User: The target is a GGDEF domain-containing protein from Mycolicibacterium.

Target sequence: MVADIDHFKAVNDTAGHSGGDKVLIAFARVLIDAVGDGQPVGRIGGEEFAVLLAGTGLDAAVACAENIRTRVSAQTVDLSGGIASFTASFGIASGAAQSQLTHLVESADKALYKAKAAGRNQVSVGY

Starting nanobody, numbered sequentially: QVQLAESGGGLVQAGGSLRLSCAASGRGFSFLDQGWFRQAPGKERDFVAGIYILRGSTYYADSVKGRFTITRDNYKNTLYLQMDSLKPEDTAVYYCKGFLVGRVTRDVGLVWGQGTLVTVSS

Backbone model:
């Protein structure tokens, strides 16, 4: 699973880098809480995160991503004395236990691009 | 409690080299990323270099590309900044930053070190 915070540049432009940091923390908290113990979570870019959902089928991974997406949209963050909300977009790819991680990340990234192109704040599956 | 401690600062002549270290202490946490920042007298804190822990990918401010190298020792849980070809404009207090997660508590947060002074004389 690869996730990207929607319109993160706009958050930094409006609330400064300290506001962007608050959004990153809020997103990471939802992500880590939702995926549970033992599932690797990593930051792969300024607004991008990756999660390896080991032992998880495609349907369950999509359900996990939809749960995270909904919880993120329900977050409120105190930005420069104002309360704001944000959304994220998700790309899902699955493979056999022997699948190369690089190939899975590439497929998930393509799915993420589709989610962003389709209007953001949604989950897309790559094949 | 997670703490970051920078070391390796000092006085060096222009063209010289220094290696900064940032030792992380505490238990039960993982870094999502780490980085180096600097603050020159009378200026704001500027980004210098960063590393995303999952992939080990590094990124640099334009002003230090080709001169500075960020590395990490996972066994020592220590971040390094190798600074070569130092210039007087590199004079600043250098800070280590970590974006971390508690493995048991699941707490997410940012942590900063106290800083180490680097002075580059002409």
């Amino acid at each position: 699973m690869v996730a990207d915070i929607d319109h993160f540049k706009a958050v930094n432009d409006t609330a400064g880098h300290s506001g962007g940091d608050k959004v990153l923390i809020a997103f990471a908290r939802v992500l880590i809480d939702a995926v549970g113990d033992g599932q690797p979570v990593g930051r792969i870019g300024g607004e991008e995160f990756a999660v390896l959902l080991a032992g998880t089928g495609l349907d369950a991974a999509v359900a996990c991503a939809e749960n995270i997406r909904t919880r993120v949209s329900a977050q409120t963050v105190d930005l420069s004395g104002g309360i704001a909300s944000f959304t994220a977009s998700f790309g899902i790819a699955s493979g056999a236990a022997q699948s190369q991680l690089t190939h899975l990340v590439e497929s998930a990234d393509k799915a993420l691009y589709k989610a962003k192109a389709a209007g953001r704040n949604q989950v897309s599956v790559g094949y | 409690q997670v703490q970051l401690a920078e070391s390796g600062g000092g006085l060096v002549q222009a063209g010289g080299s220094l290696r900064l270290s940032c030792a992380a202490s505490g238990r039960g946490f993982s870094f999502l990323d780490q980085g180096w920042f600097r603050q020159a007298p009378g200026k704001e804190r500027d980004f210098v270099a960063g590393i995303y822990i999952l992939r080990g990918s590094t990124y640099y401010a334009d002003s230090v590309k080709g001169r500075f190298t960020i590395t990490r020792d996972n066994y020592k849980n220590t971040l390094y900044l190798q600074m070569d070809s130092l210039k007087p404009e590199d004079t600043a207090v250098y800070y280590c930053k970590g974006f971390l997660v508690g493995r048991v508590t699941r707490d997410v947060g940012l942590v900063w070190g106290q800083g180490t002074l680097v002075t580059v004389s002409s």

Every structure and binding outcome here is computed, not measured.

The first trial pairs L54K with G109I. Binder Leu54, in CDR2, rests on target Gly42, while binder Gly109, in CDR3, has no steady contact. Does this improve or spoil binding?

Expert: It is predicted to spoil it badly. No reliable pose emerges, so neither mutation can be singled out.

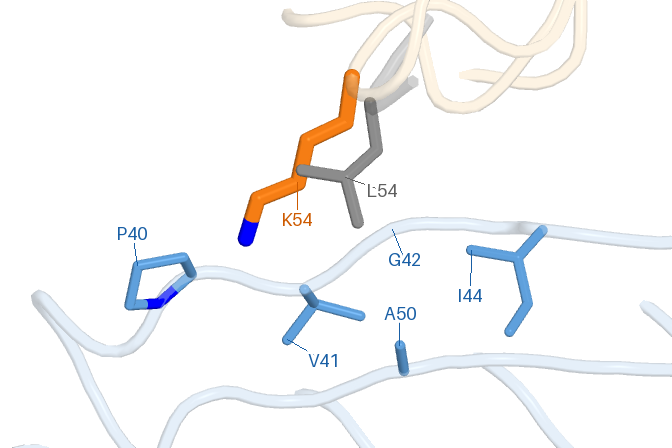
L54K near target Gly42 and Ile44, with the old side chain gray, the new one orange and target residues blue. The close-ups each come from a single predicted structure, whose polar contacts are dashed; a bond that most other predictions lack is treated as absent in the text.

User: Binder Phe99, in CDR3, lies against target Leu24, Ile25, Arg43 and Phe49. Could F99L give a tighter hold?

Expert: No, the predicted hold is looser, and the pose uncertain. Leucine probably fills this largely hydrophobic patch less fully than a ring.

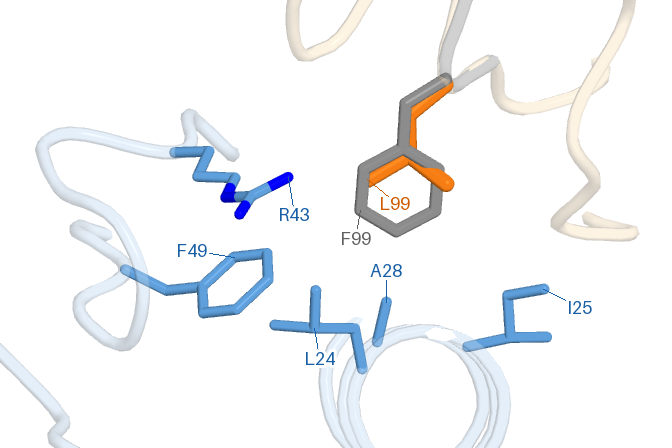
F99L near target Leu24, Ile25, Arg43 and Phe49.

User: Binder Tyr52 touches target Arg43, Ile44 and Gly45 and hydrogen-bonds to Gly46's backbone. Binder Val108 touches target Ile25, Ala28 and Arg29, with a backbone hydrogen bond to Arg29. Is Y52R with V108T a downgrade?

Expert: Yes, a large predicted downgrade, with no dependable pose. Arginine may repel target Arg43, and threonine may weaken hydrophobic packing.

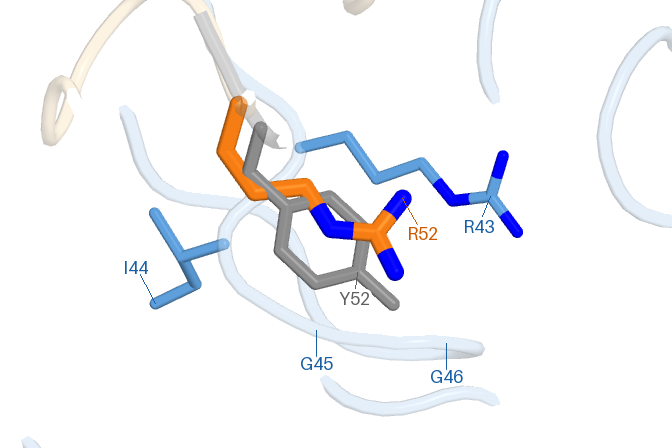
Y52R near target Arg43 through Gly46.

User: Binder Arg106, in CDR3, touches target Ile32, hydrogen-bonds to the Ile32 and Gly36 backbones, and salt-bridges Asp37. Should R106F enhance or reduce affinity?

Expert: It is expected to reduce it. Phenylalanine lies against target Ile32 and Asp37 without polar bonds. A bulky nonpolar ring may suit this acidic spot poorly.

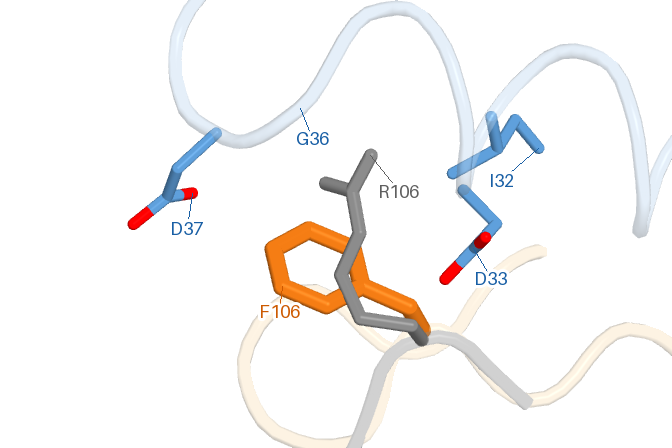
R106F near target Ile32, Gly36 and Asp37.

User: K97P removes CDR3's salt bridge to target Asp21, and R106V the one to target Asp37. Together, are they an improvement?

Expert: No, a long step backward in the predictions, with no trustworthy pose. Lost charge pairing could contribute, as could proline distorting the loop's base.

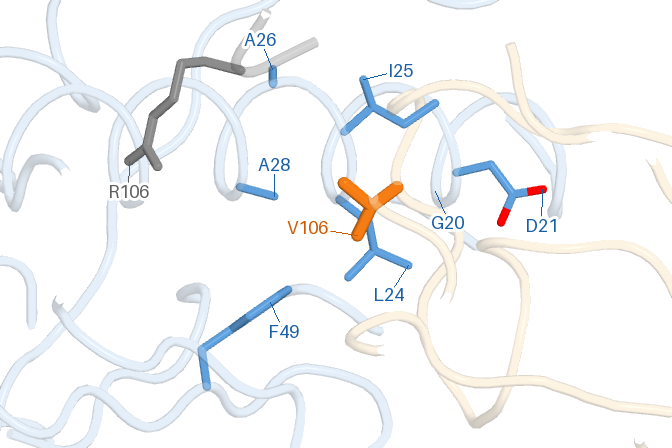
R106V overlaid on the earlier design's pose, with target Asp21, Leu24 and Ile25.

User: Binder Arg55 touches target Ile44, and binder Leu110 touches target Asp21 and Ile25. Does R55F with L110T improve or spoil binding?

Expert: It seems to do neither in the predictions, so the starting design stays. Binder Phe55 reaches target Ile44, Leu101 and Val105, while binder Thr110 has no steady contact. A gain and a loss may cancel.

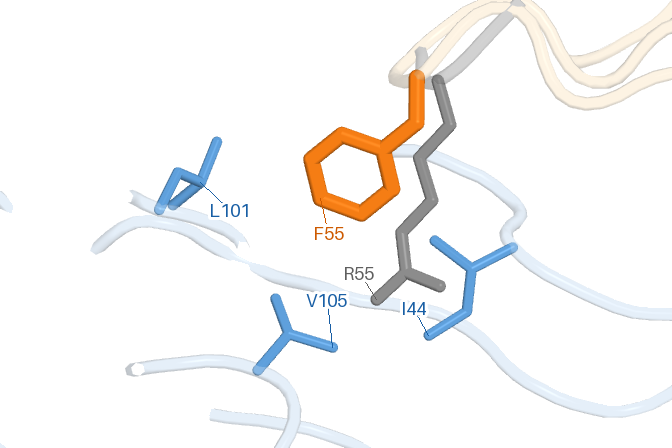
R55F near target Ile44, Leu101 and Val105.

User: Binder Leu32, in CDR1, only grazes target Val41, Gly42, Arg43 and Phe49. Could L32V tighten the hold?

Expert: No, the modelled hold is looser, and the pose unresolved. A shorter side chain probably falls further short of these target strands.

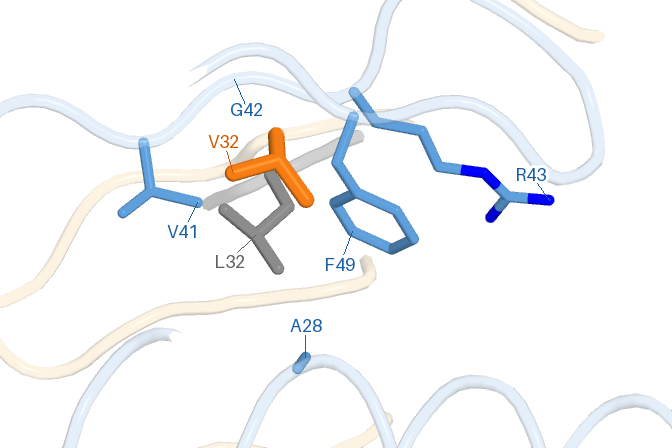
L32V near target Val41, Gly42 and Phe49.

User: F99I replaces the binder's ring against target Leu24, Ile25, Arg43 and Phe49. Is that a downgrade?

Expert: Yes, a severe computed downgrade, without a reliable pose. Since leucine also loses, hydrophobicity alone seems insufficient, and the ring's size or flatness probably matters.

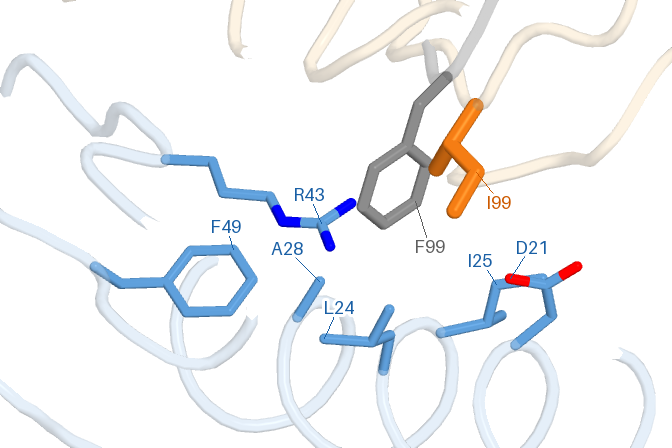
F99I near target Leu24, Ile25 and Phe49.

User: Y52L changes the binder's contact with target Arg43 through Gly46, and R106I its contact with target Ile32, Gly36 and Asp37. Is the pair affinity-enhancing or affinity-reducing?

Expert: It is expected to be strongly reducing. The pose is uncertain, but neither new side chain can hydrogen-bond, which may contribute.

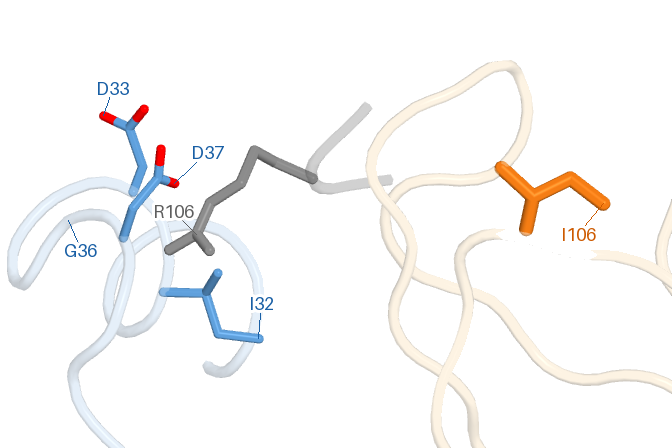
R106I overlaid on the earlier design's pose, near target Ile32 and Asp37.

User: Binder Leu32 brushes the target's strands, and binder Asp33 forms a salt bridge with target Arg43. Is L32P with D33S an improvement?

Expert: No, it is predicted to be a major step backward, with no clear pose. Proline may bend CDR1 unfavorably, and serine lacks the charge for that bridge.

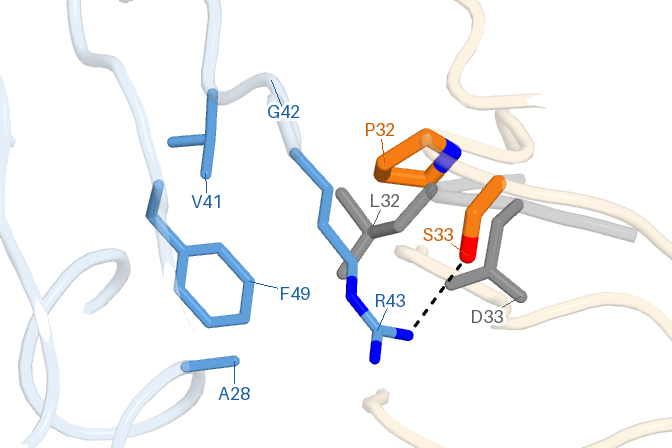
L32P and D33S near target Val41, Arg43 and Phe49.

User: L32D alters the binder's light contact around target Phe49, and R106Y its bonds around target Asp37. Do they improve or spoil binding?

Expert: They are predicted to spoil it greatly, leaving no dependable pose. A charge beside hydrophobic target residues may be costly, though the tyrosine could also be responsible.

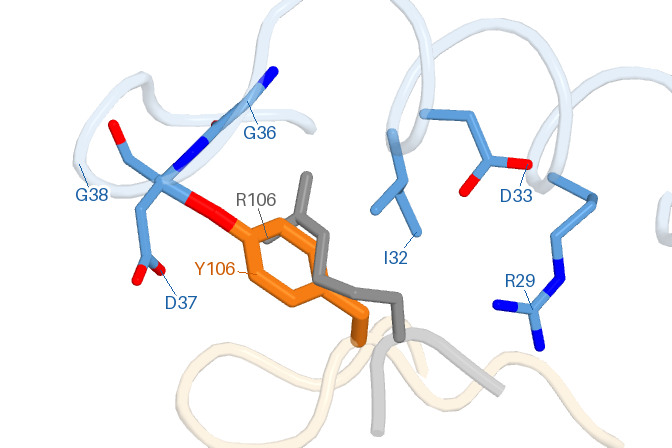
R106Y near target Ile32, Asp33 and Asp37.

User: Binder Arg106 bonds to target Ile32, Gly36 and Asp37, while binder Leu110 rests on target Asp21 and Ile25. Could R106H with L110Y give a tighter hold?

Expert: Yes, a tighter predicted hold, making this the best design so far. Binder His106 touches target Ile32 and Gly36 and hydrogen-bonds to target Asp33 and Asp37. Binder Tyr110 keeps leucine's contacts and adds a hydrogen bond to target Asp21. Rings that both pack and donate hydrogen bonds plausibly suit these mixed hydrophobic and acidic surfaces, but the credit cannot be divided.

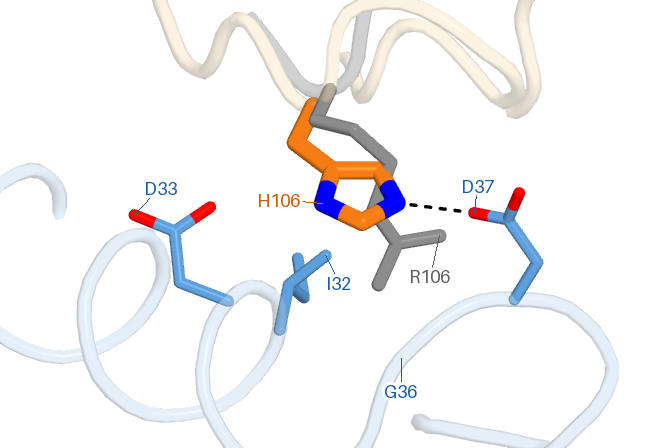
R106H near target Ile32, Asp33 and Asp37.

User: On that design, D33W replaces the binder aspartate paired with target Arg43. Is it a downgrade?

Expert: Yes, a steep predicted downgrade, with the pose unresolved. Tryptophan cannot form the salt bridge and may crowd the site.

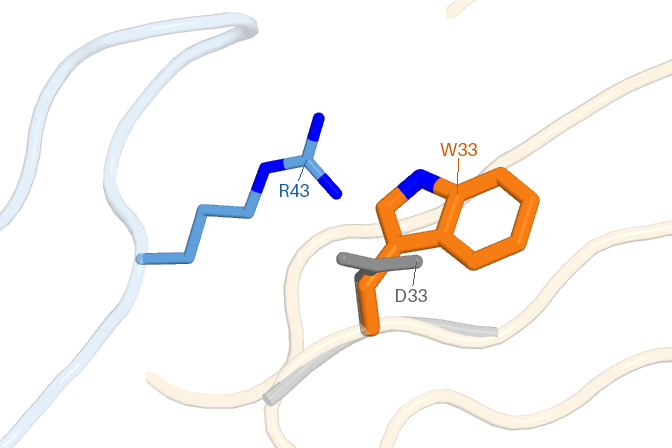
D33W overlaid on the earlier design's pose, near target Arg43.

User: In the best design so far, binder Phe99 touches target Leu24, Ile25 and Arg43. Should F99L enhance or reduce affinity here?

Expert: It is again expected to reduce it. Leucine only skims target Ile25 and Arg43, supporting the idea that it underfills the patch.

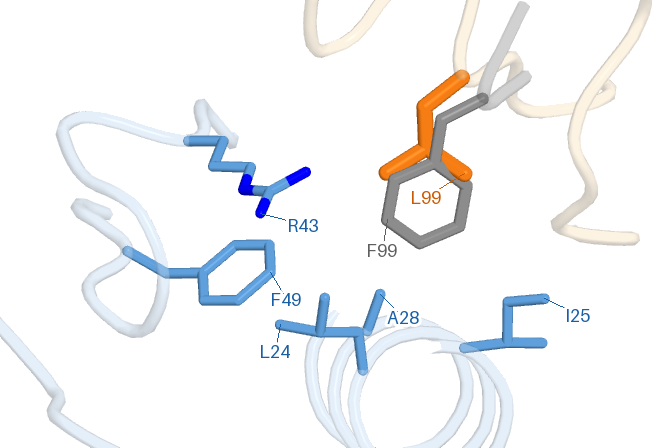
F99L near target Leu24, Ile25 and Arg43.

User: Binder Leu32 now grazes target Ala28, Val41, Gly42, Arg43 and Phe49, while binder Leu100 has no steady contact. Is L32F with L100F an improvement?

Expert: Yes, a predicted improvement, and both mutations carry forward. Binder Phe32 settles against target Ala28, Ile32, Val41, Gly42 and Phe49, apparently filling space between helix and strands. Binder Phe100 makes no steady contact, though an indirect contribution remains possible.

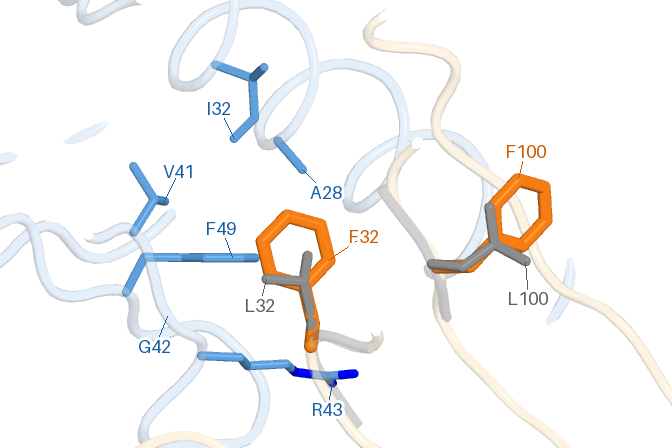
L32F and L100F, with target Ala28, Ile32, Val41 and Phe49.

User: Binder His106 touches target Ile32 and hydrogen-bonds to target Asp33 and Asp37. Does H106G improve or spoil binding?

Expert: It seems to do neither in the predictions, so histidine stays. Glycine merely brushes target Ile32, suggesting that histidine's hydrogen bonds add little in this design.

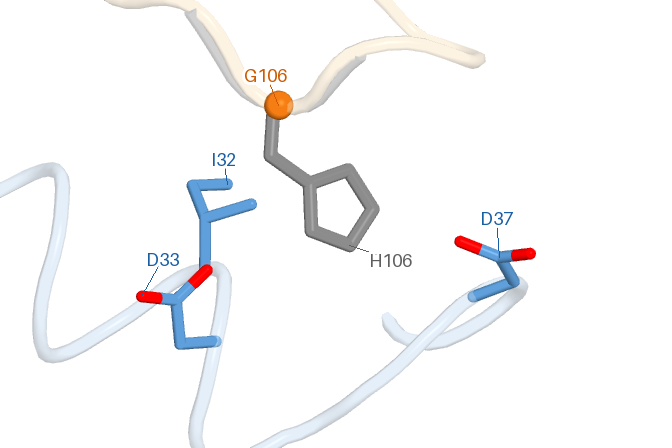
H106G near target Ile32, Asp33 and Asp37.

User: Binder Gly102, in CDR3, has no steady target contact. Could G102E tighten the hold?

Expert: Yes, the computed hold is tighter, and the mutation is kept. Glutamate makes no steady contact either, so direct contacts do not explain it. Elsewhere, binder His106 now touches target Arg29, and binder Asp107 forms a salt bridge with that arginine, perhaps because the loop shifts.

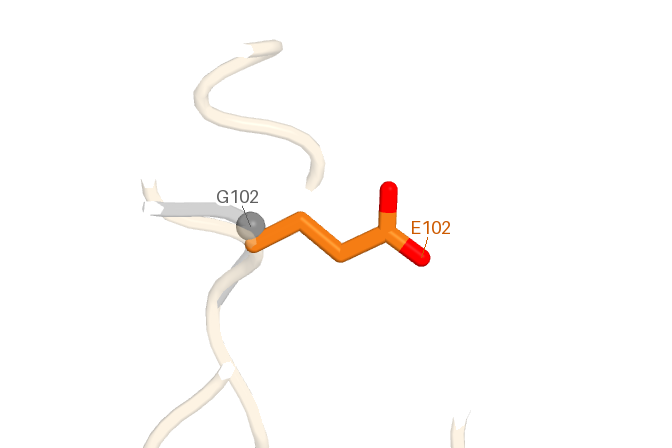
G102E, with no target residue close enough to draw.

User: Which design is best overall, and what does this target want from a binder?

Expert: The best carries L32F, L100F, G102E, R106H and L110Y: QVQLAESGGGLVQAGGSLRLSCAASGRGFSFFDQGWFRQAPGKERDFVAGIYILRGSTYYADSVKGRFTITRDNYKNTLYLQMDSLKPEDTAVYYCKGFFVERVTHDVGYVWGQGTLVTVSS

It is predicted to bind far better than the start, with moderate confidence in its interface.

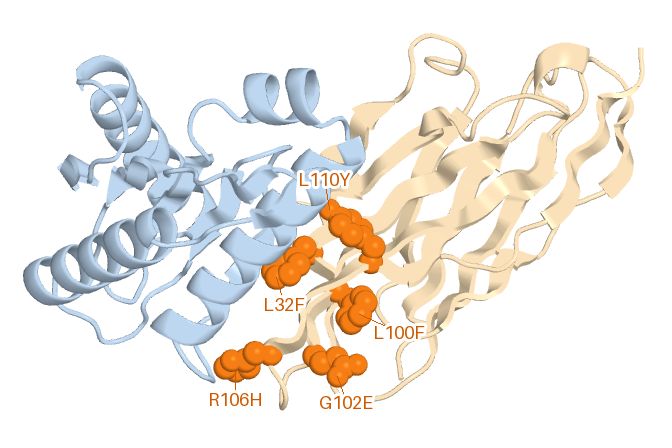
The final complex, with the target pale blue, the binder pale orange and changed side chains as orange spheres.

The predictions favor phenylalanines at binder positions 32 and 99, covering the hydrophobic surface where the target's helix meets its strands. Around them, they favor keeping binder Asp33 against target Arg43 and, on evidence from paired mutations only, binder Tyr52 along target Arg43 through Gly46, binder Val108 on the helix, and binder Lys97 and Tyr110 at target Asp21.

Within the binder, glutamate is favored at 102, apparently indirectly, and 106 accepts histidine or glycine, whereas phenylalanine there fares worse than arginine. The predictions discourage leucine or isoleucine at 99, a shorter side chain at 32 and tryptophan at 33, and they hint against prolines in the contacting loops.